User: The target is the exonuclease domain of PolC-type DNA polymerase III from Staphylococcus aureus. The site spans strands rich in acidic residues, along with nearby helices and loops, and the binder is a nanobody.

Target sequence: YVVFDVETTGLSNQYDKIIELAAVKVHNGEIIDKFERFSNPHERLSETIINLTHITDDMLVDAPEIEEVLTEFKEWVGDAIFVAHNASFDMGFIDTGYERLGFGPSTNGVIDTLELSRTINTEYGKHGLNFLAKKYGVELTQHHRAIYDTEATAYIF

Starting nanobody: EVQLLESGGGLVQPGGSLRLSCAASGFGSFIRLMSWVRQAPGKGPEWVSGILWTDGRTYYADSVKGRFTISRDNSKNTLYLQMNSLRAEDTAVYYCAKRVMDLPPGSVIYRGQGTLVTVSS

In silico complex, binder last:
Amino acid sequence: YVVFDVETTGLSNQYDKIIELAAVKVHNGEIIDKFERFSNPHERLSETIINLTHITDDMLVDAPEIEEVLTEFKEWVGDAIFVAHNASFDMGFIDTGYERLGFGPSTNGVIDTLELSRTINTEYGKHGLNFLAKKYGVELTQHHRAIYDTEATAYIF
Amino acid sequence: EVQLLESGGGLVQPGGSLRLSCAASGFGSFIRLMSWVRQAPGKGPEWVSGILWTDGRTYYADSVKGRFTISRDNSKNTLYLQMNSLRAEDTAVYYCAKRVMDLPPGSVIYRGQGTLVTVSS
Repeated sequence: YVVFDVETTGLSNQYDKIIELAAVKVHNGEIIDKFERFSNPHERLSETIINLTHITDDMLVDAPEIEEVLTEFKEWVGDAIFVAHNASFDMGFIDTGYERLGFGPSTNGVIDTLELSRTINTEYGKHGLNFLAKKYGVELTQHHRAIYDTEATAYIF
Repeated sequence: EVQLLESGGGLVQPGGSLRLSCAASGFGSFIRLMSWVRQAPGKGPEWVSGILWTDGRTYYADSVKGRFTISRDNSKNTLYLQMNSLRAEDTAVYYCAKRVMDLPPGSVIYRGQGTLVTVSS
């Protein structure tokens, strides 16, 4: 599995740019490799984006172009299954970028942890959280957080 | 577990210095960067300084460049902000923050409770 997340300049995969792509490769419940790249968007970040991400223009000015980042990411991922929280957002940016590079949309399987969390936590909602954490070796000690939607504490993958 | 505990705030005269500390526990295997953020009374949060986990590169807001220095001590799991030449406009609650990829995947910023810095005559 490849568990990944993108940071962007906005919510639109058509108009906004990826500024960071981070991923871990998971095998038998263990992280076996990591991928982390900034990407230069060639535009200034809004103060809102800086405050949400703590990523600044100075961090991105020397970063690789998105074309290089996505090329390396595609090779690194191989045929692994993608895992993301609210995966349609992140996959939208990946597929749009792949299409612009001429790779075509990804054919990898996709697991959305938000949908998986809703399925697993139906009647047992918050009460099932500790069981899932132990099953996947995840610690539940999150004491302070940036602003999330109501499901931001979901940790299932 | 992840905890961030800020300390070192206080009252200081303009032109003075303070050193803020942030004791961090539970560094995850995928830490991206650590930051200091401040919030002045009646204002929104302002990013002050950051340090990248992988290579240790440091970054500063223009308002503090040349006066503040971010650093870390990996042996003590502690983040520091050395603040020199303090001005009245530096008065704020200062928060230590950690940006990680959490499980399930997503960018998460953990922030401490903050430490108050007051710069006044």

How do they meet?

Model: Every structure and outcome here is computed, with nothing measured. Numbering is sequential along each chain, without an antibody scheme.

The nanobody's CDR3 reaches the target's acidic D5, E7 and E20 and its hydrophobic V3, F4 and A22. CDR1 meets target K34, E36 and H54, while CDR2 and the framework cover F38 and parts of the stretch from I50 to M59. Each round compares a variant with the parent, the best design so far.

User: Round 1 is G106H, at a CDR3 glycine that only grazes target D5. What happens?

Model: It comes out level in the prediction, so the parent stays. The histidine rests against target T150, but the pose shifts and binder L33 leaves target H54. The gains and losses may cancel.

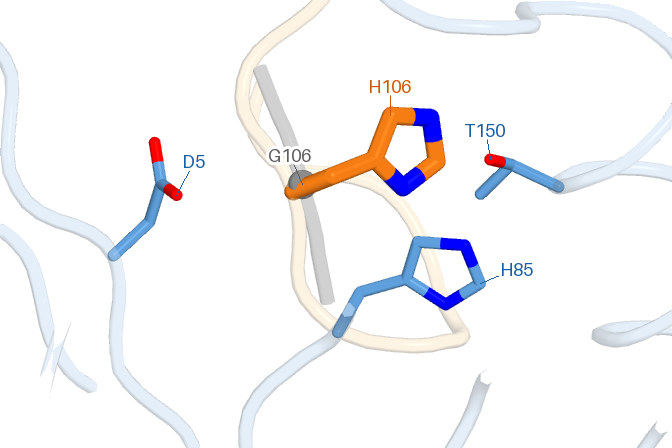
G106H is shown with the old residue gray, the new one orange, and target D5, H85 and T150 blue. The close-ups each come from a single predicted structure, whose polar contacts are dashed; a bond that most other predictions lack is treated as absent in the text.

User: What about R32D/S107R? In CDR1, R32 forms salt bridges with target E20 and E36, and in CDR3, S107 hydrogen-bonds to target D5.

Model: The pair ties with the parent and is not kept. Binder D32 sits near the same glutamates, now with like charge, while R107 forms salt bridges with target D5, E7 and E20 in a shifted pose. One mutation may offset the other, but this round cannot separate them.

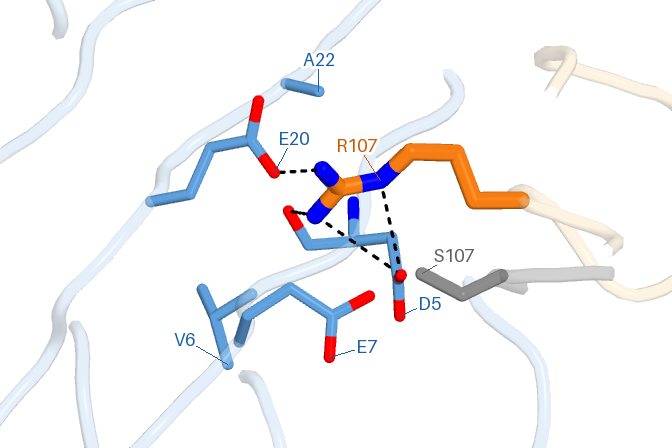
S107R is shown with target D5, V6, E7, E20 and A22.

User: And R99W/S107N, both in CDR3? R99 pairs with target E7 and E20 and hydrogen-bonds to the T53 backbone, while binder S107 bonds to target D5.

Model: This variant comes out behind in the prediction and is dropped. Its placement is too uncertain to read contacts from. Tryptophan removes a positive charge beside two glutamates, a plausible cost, though the asparagine could also contribute.

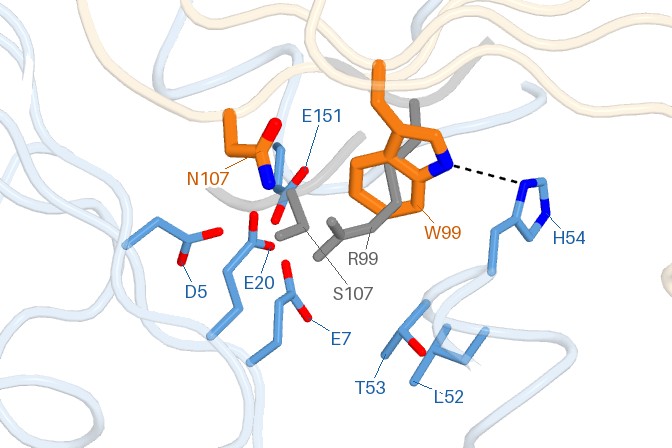
R99W/S107N is shown with target residues including D5, E7, E20 and T53.

User: Round 4 is L103Y, at a CDR3 leucine lying against target F157. How does it fare?

Model: The prediction puts it level, and leucine stays. With the pose shifted, tyrosine touches target V3, V24, V26 and H143 and hydrogen-bonds to H144. Binder P105 meanwhile loses target V3 and V83, so the loop seems to trade one set of contacts for another.

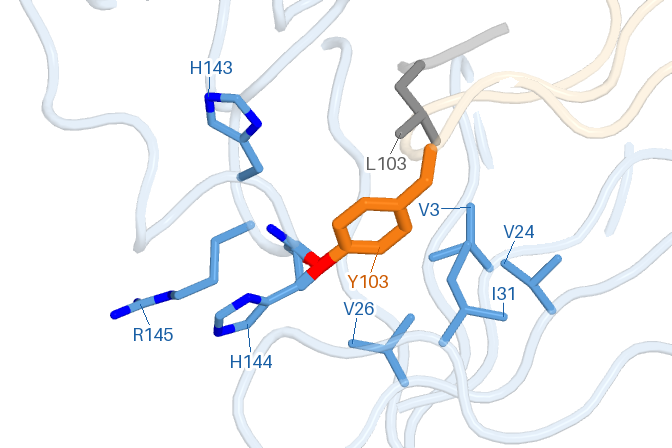
L103Y appears with target residues including V3, V24, V26, H143 and H144.

User: What does V108L do? This CDR3 valine has no consistent contact with the target.

Model: It comes out even with the parent and is set aside. The pose moves, but leucine finds no steady partner either, which may be why the extra carbon matters little.

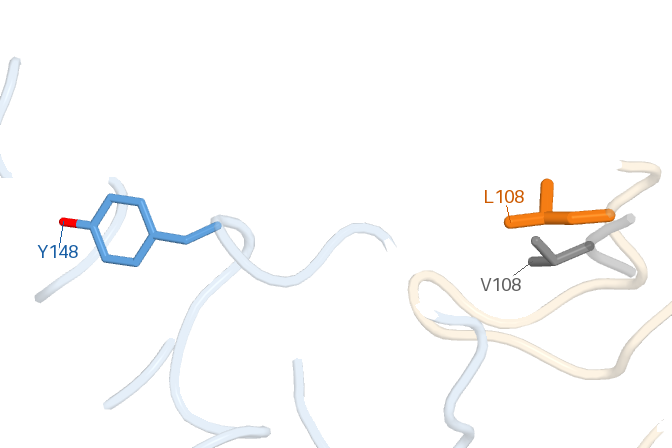
V108L is shown with target Y148.

User: Round 6 is R99Q, changing only the arginine that pairs with target E7 and E20. What is the result?

Model: It falls far behind in the prediction, so arginine stays. No reliable pose emerges. Glutamine can donate hydrogen bonds but is shorter and neutral, which suggests that this acidic patch needs a positive charge within reach.

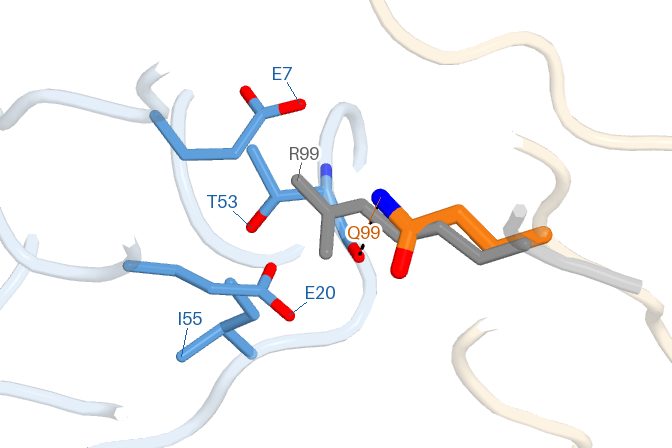
R99Q is shown with target E7, E20, T53 and I55.

User: How about Y59L, where the CDR2 tyrosine lies against target D58 and M59?

Model: The variant comes out far behind and is dropped. It cannot be placed on the target with confidence. The tyrosine's broad ring probably provides a packing surface that a shorter, branched leucine cannot reproduce.

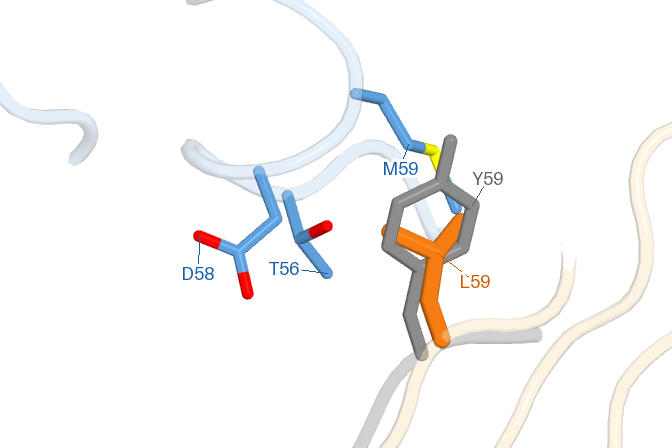
Y59L appears with target T56, D58 and M59.

User: Round 8 is P104F, at a CDR3 proline touching target Y155 and I156. Where does it land?

Model: Level in the prediction, leaving the parent unchanged. Phenylalanine settles against target T113 and F157 as the pose shifts. Elsewhere, binder W47 gains target M59 but loses I50, so the contacts appear to be redistributed without net benefit.

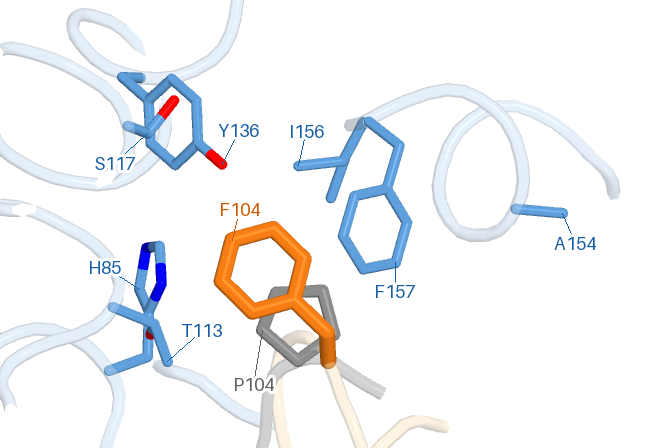
P104F is shown with target residues including H85, T113, I156 and F157.

User: What happens with R32L, replacing the CDR1 arginine that pairs with target E20 and E36?

Model: It ties with the parent and is not carried forward. Leucine lies against target A22 and E36 in a shifted pose. The salt bridges from binder position 32 therefore look dispensable, perhaps because nonpolar packing can stand in for them.

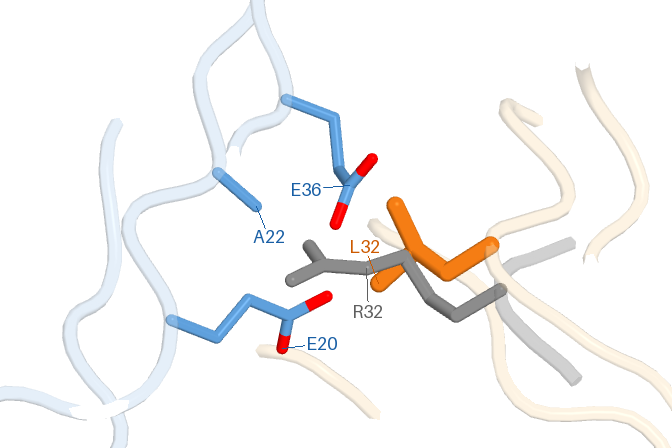
R32L is shown with target E20, A22 and E36.

User: And L103K, at the CDR3 leucine that meets target F157?

Model: The prediction has it level, so the parent stands. The pose shifts and lysine only brushes target V3. Losing the leucine's packing has no evident cost, suggesting that this side chain carries little of the interface.

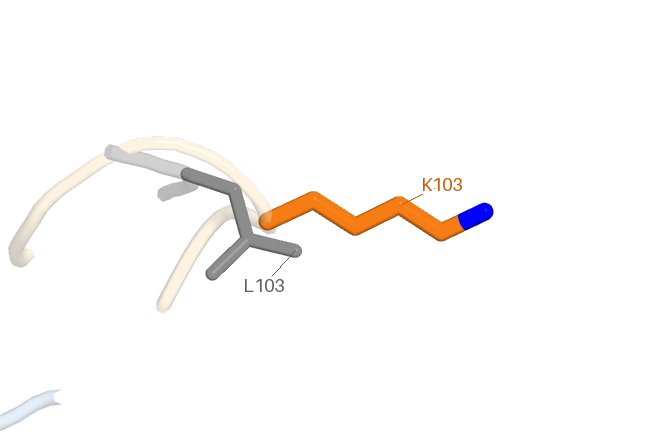
L103K is shown with the old binder laid onto the new pose.

User: Round 11 is F30P/M101L. F30 in CDR1 touches target K34 and E36, and M101 in CDR3 sits among target V3, F4, D5 and A22. How does the pair do?

Model: It comes out behind and is discarded, with no dependable pose to inspect. Proline removes an aromatic ring and restricts the backbone, while leucine branches where methionine is slender and flexible. Either could disturb packing on the target's strands, and neither is tested alone.

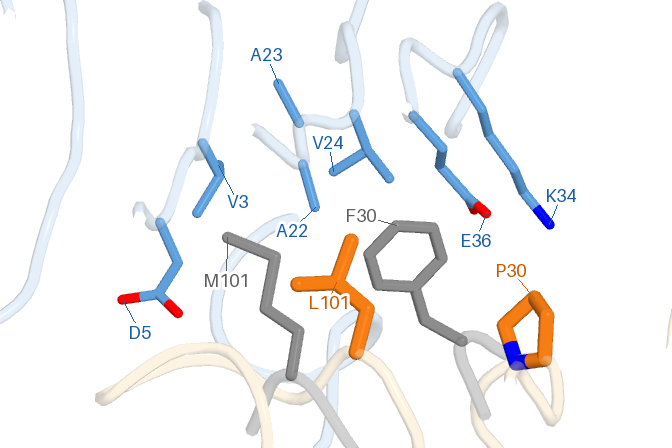
F30P/M101L appears with target residues including V3, D5, A22, K34 and E36.

User: What about L33V, at the CDR1 leucine resting on target H54?

Model: Valine lands behind in the prediction, so leucine stays. The modelled placement is uncertain. Valine is also hydrophobic, but it is shorter and may fail to reach the histidine ring.

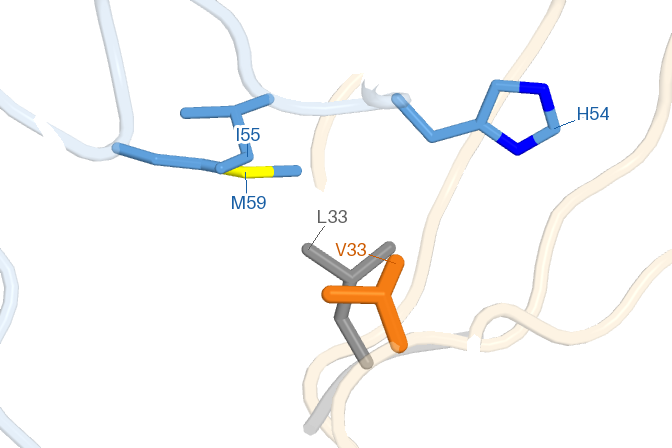
L33V is shown with target H54, I55 and M59.

User: Round 13 is L103N, again replacing the leucine beside target F157. What follows?

Model: It comes out level and is not kept. Asparagine touches target I31 and hydrogen-bonds to H143, while the shifted pose separates binder S35 from target H54. Aromatic, charged and small polar replacements all tie at position 103, so the loop probably adapts to each.

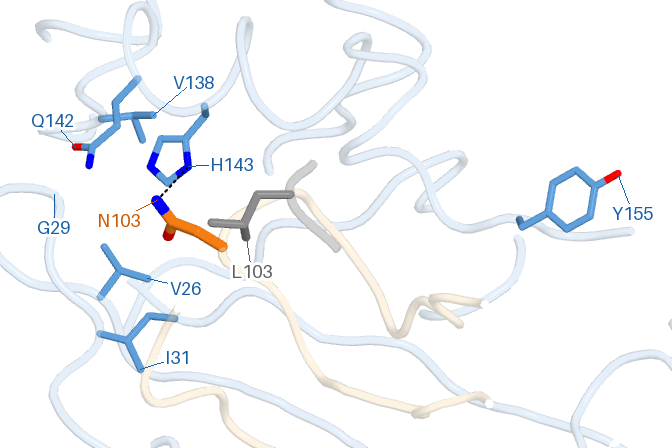
L103N is shown with target residues including V26, I31 and H143.

User: What does P104F/P105L do? In CDR3, P104 touches target Y155 and I156, and P105 touches target V3, V83, A84 and T113.

Model: The pair comes out ahead in the prediction and becomes the parent. In a shifted pose, binder F104 lies against target T113 and makes a backbone hydrogen bond to H85, which binder L105 only skims. Binder M101 also gains target V24.

P104F alone was level, so the gain needs P105L, by itself or in combination. Since the leucine touches so little, replacing the prolines may help mainly by freeing the loop's backbone.

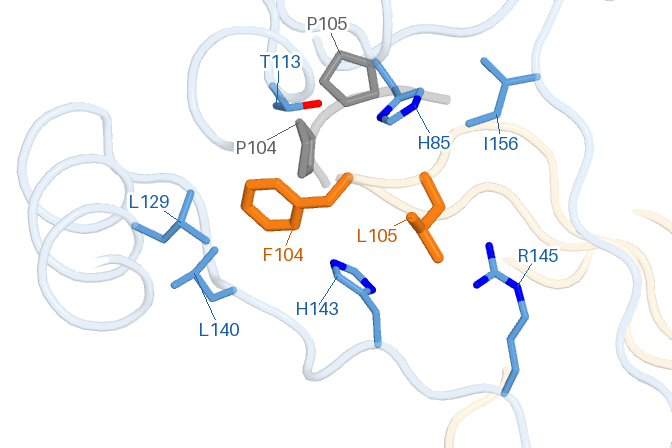
P104F/P105L appears with target residues including H85, T113 and L129.

User: Round 15 applies L105D to that parent, where the leucine just grazes target H85. How does it compare?

Model: The two come out even, and leucine stays. Aspartate forms a salt bridge with target R145, but the pose moves and binder F30 loses target V24. Position 105 does not appear to need a hydrophobic side chain.

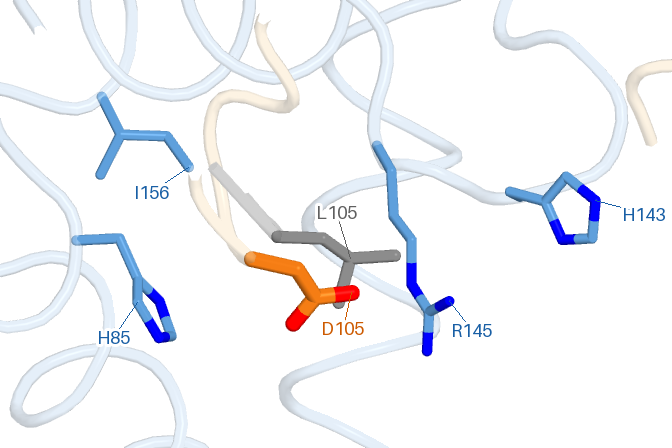
L105D is shown with target H85, H143, R145 and I156.

User: And F104D? This CDR3 phenylalanine rests on target T113 and bonds through its backbone to target H85.

Model: It is level in the prediction, so phenylalanine remains. Aspartate makes backbone hydrogen bonds to target H85 and T113. A tie between such different side chains suggests that the backbone matters more here than the ring.

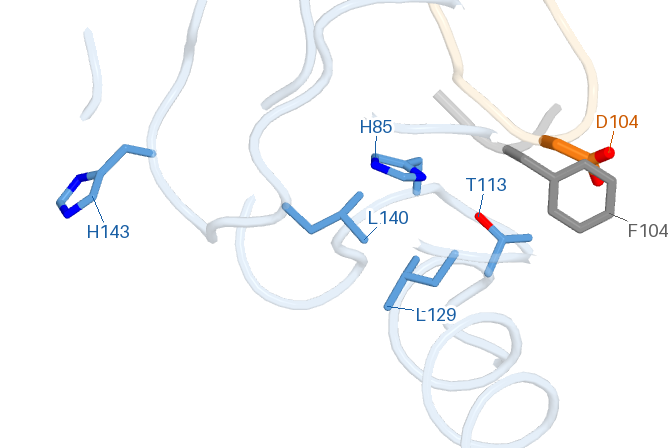
F104D is shown with target residues including H85, T113 and L129.

User: Round 17 is S35D, at a CDR1 serine that touches and hydrogen-bonds to target H54. What happens?

Model: It comes out behind, and serine is retained. Aspartate keeps both interactions, so the local contacts do not explain the result. The pose does shift, with binder W47 losing target H54, and a larger, charged residue may unsettle its neighbours.

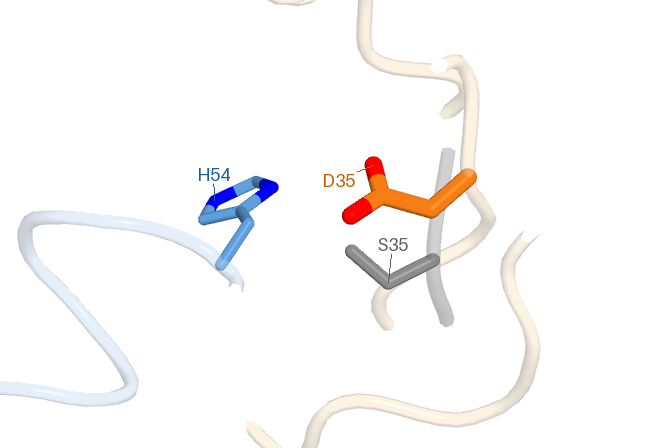
S35D appears with target H54.

User: How about T54K, at a binder CDR2 threonine in only marginal contact with target E36?

Model: It edges slightly ahead in the prediction and becomes the parent. Lysine sits near target R37, a like charge, which does not account for a gain. Elsewhere, binder L105 picks up target I147 while binder M101 loses target D5 and V24, leaving the cause unclear.

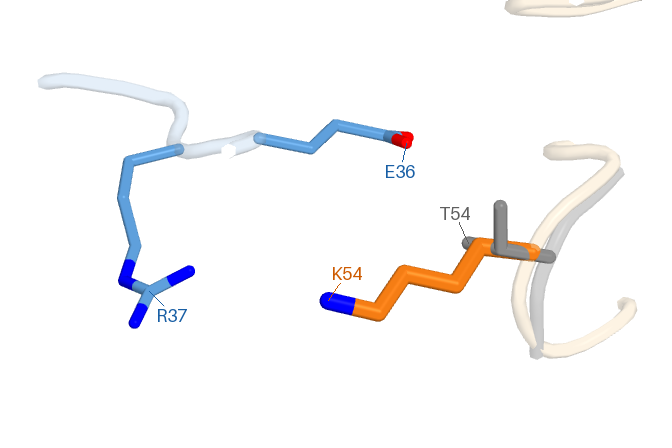
Binder T54K is shown with target E36 and R37.

User: Round 19 is R99K. In this parent, the CDR3 arginine pairs with target E7 and E20, touches I55 and bonds to the T53 backbone. How does lysine fare?

Model: Lysine comes out ahead in the prediction and is carried forward. It keeps both salt bridges and the bond to target T53, without the arginine's packing against E7 and I55. Binder M101 regains target D5 but loses V3. Taken with the glutamine result, this points to charge as the essential feature, and lysine's smaller charged tip may fit more easily.

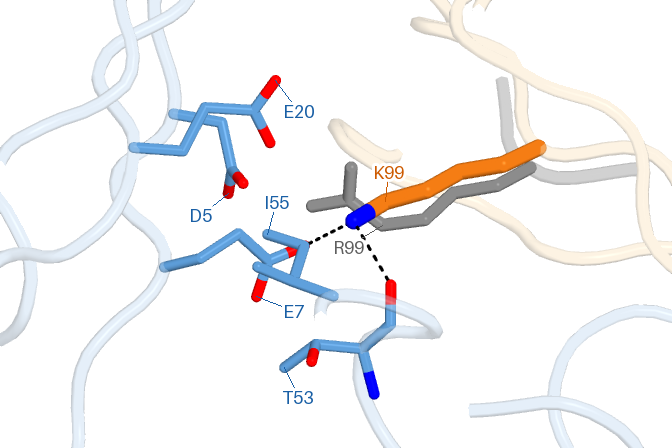
R99K is shown with target D5, E7, E20, T53 and I55.

User: Which design ranks highest overall?

Model: The variant carrying T54K/R99K/P104F/P105L comes out far ahead of the start in the prediction, with moderate confidence in its modelled interface.

Its sequence: EVQLLESGGGLVQPGGSLRLSCAASGFGSFIRLMSWVRQAPGKGPEWVSGILWKDGRTYYADSVKGRFTISRDNSKNTLYLQMNSLRAEDTAVYYCAKKVMDLFLGSVIYRGQGTLVTVSS

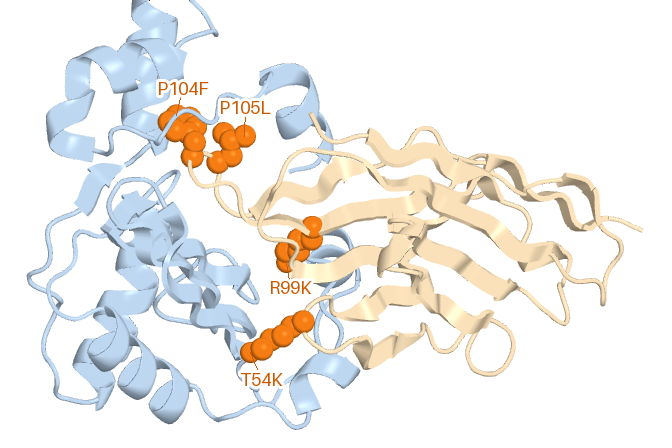
The whole final complex is shown with the target pale blue, the binder pale orange and the side chains that differ from the start as orange spheres.

User: What does this target want from a binder?

Model: The predictions favor a positive charge at binder position 99, lysine over arginine, facing target E7 and E20. They also strongly favor tyrosine over leucine at binder position 59, against target D58 and M59. Around target H54, they prefer the reach of binder L33 and the small, neutral S35, with W47 and I109 adding contacts that no mutation tests.

Binder F30 and M101 cover the target's strands and are best kept, though the evidence concerns only the pair. In CDR3, the predictions favor replacing both prolines at 104 and 105, apparently for loop shape and backbone bonding to target H85 and T113, since either position then accepts aspartate. Binder positions 32, 103, 106 and 108 tolerate the replacements tried, and lysine at 54 brings a slight, unexplained advantage.

The changes to avoid in the binder are neutralizing position 99, removing the ring at 59, shortening 33 and putting an acid at 35. New contacts alone are a poor guide, because many variants gain some, lose others and come out level.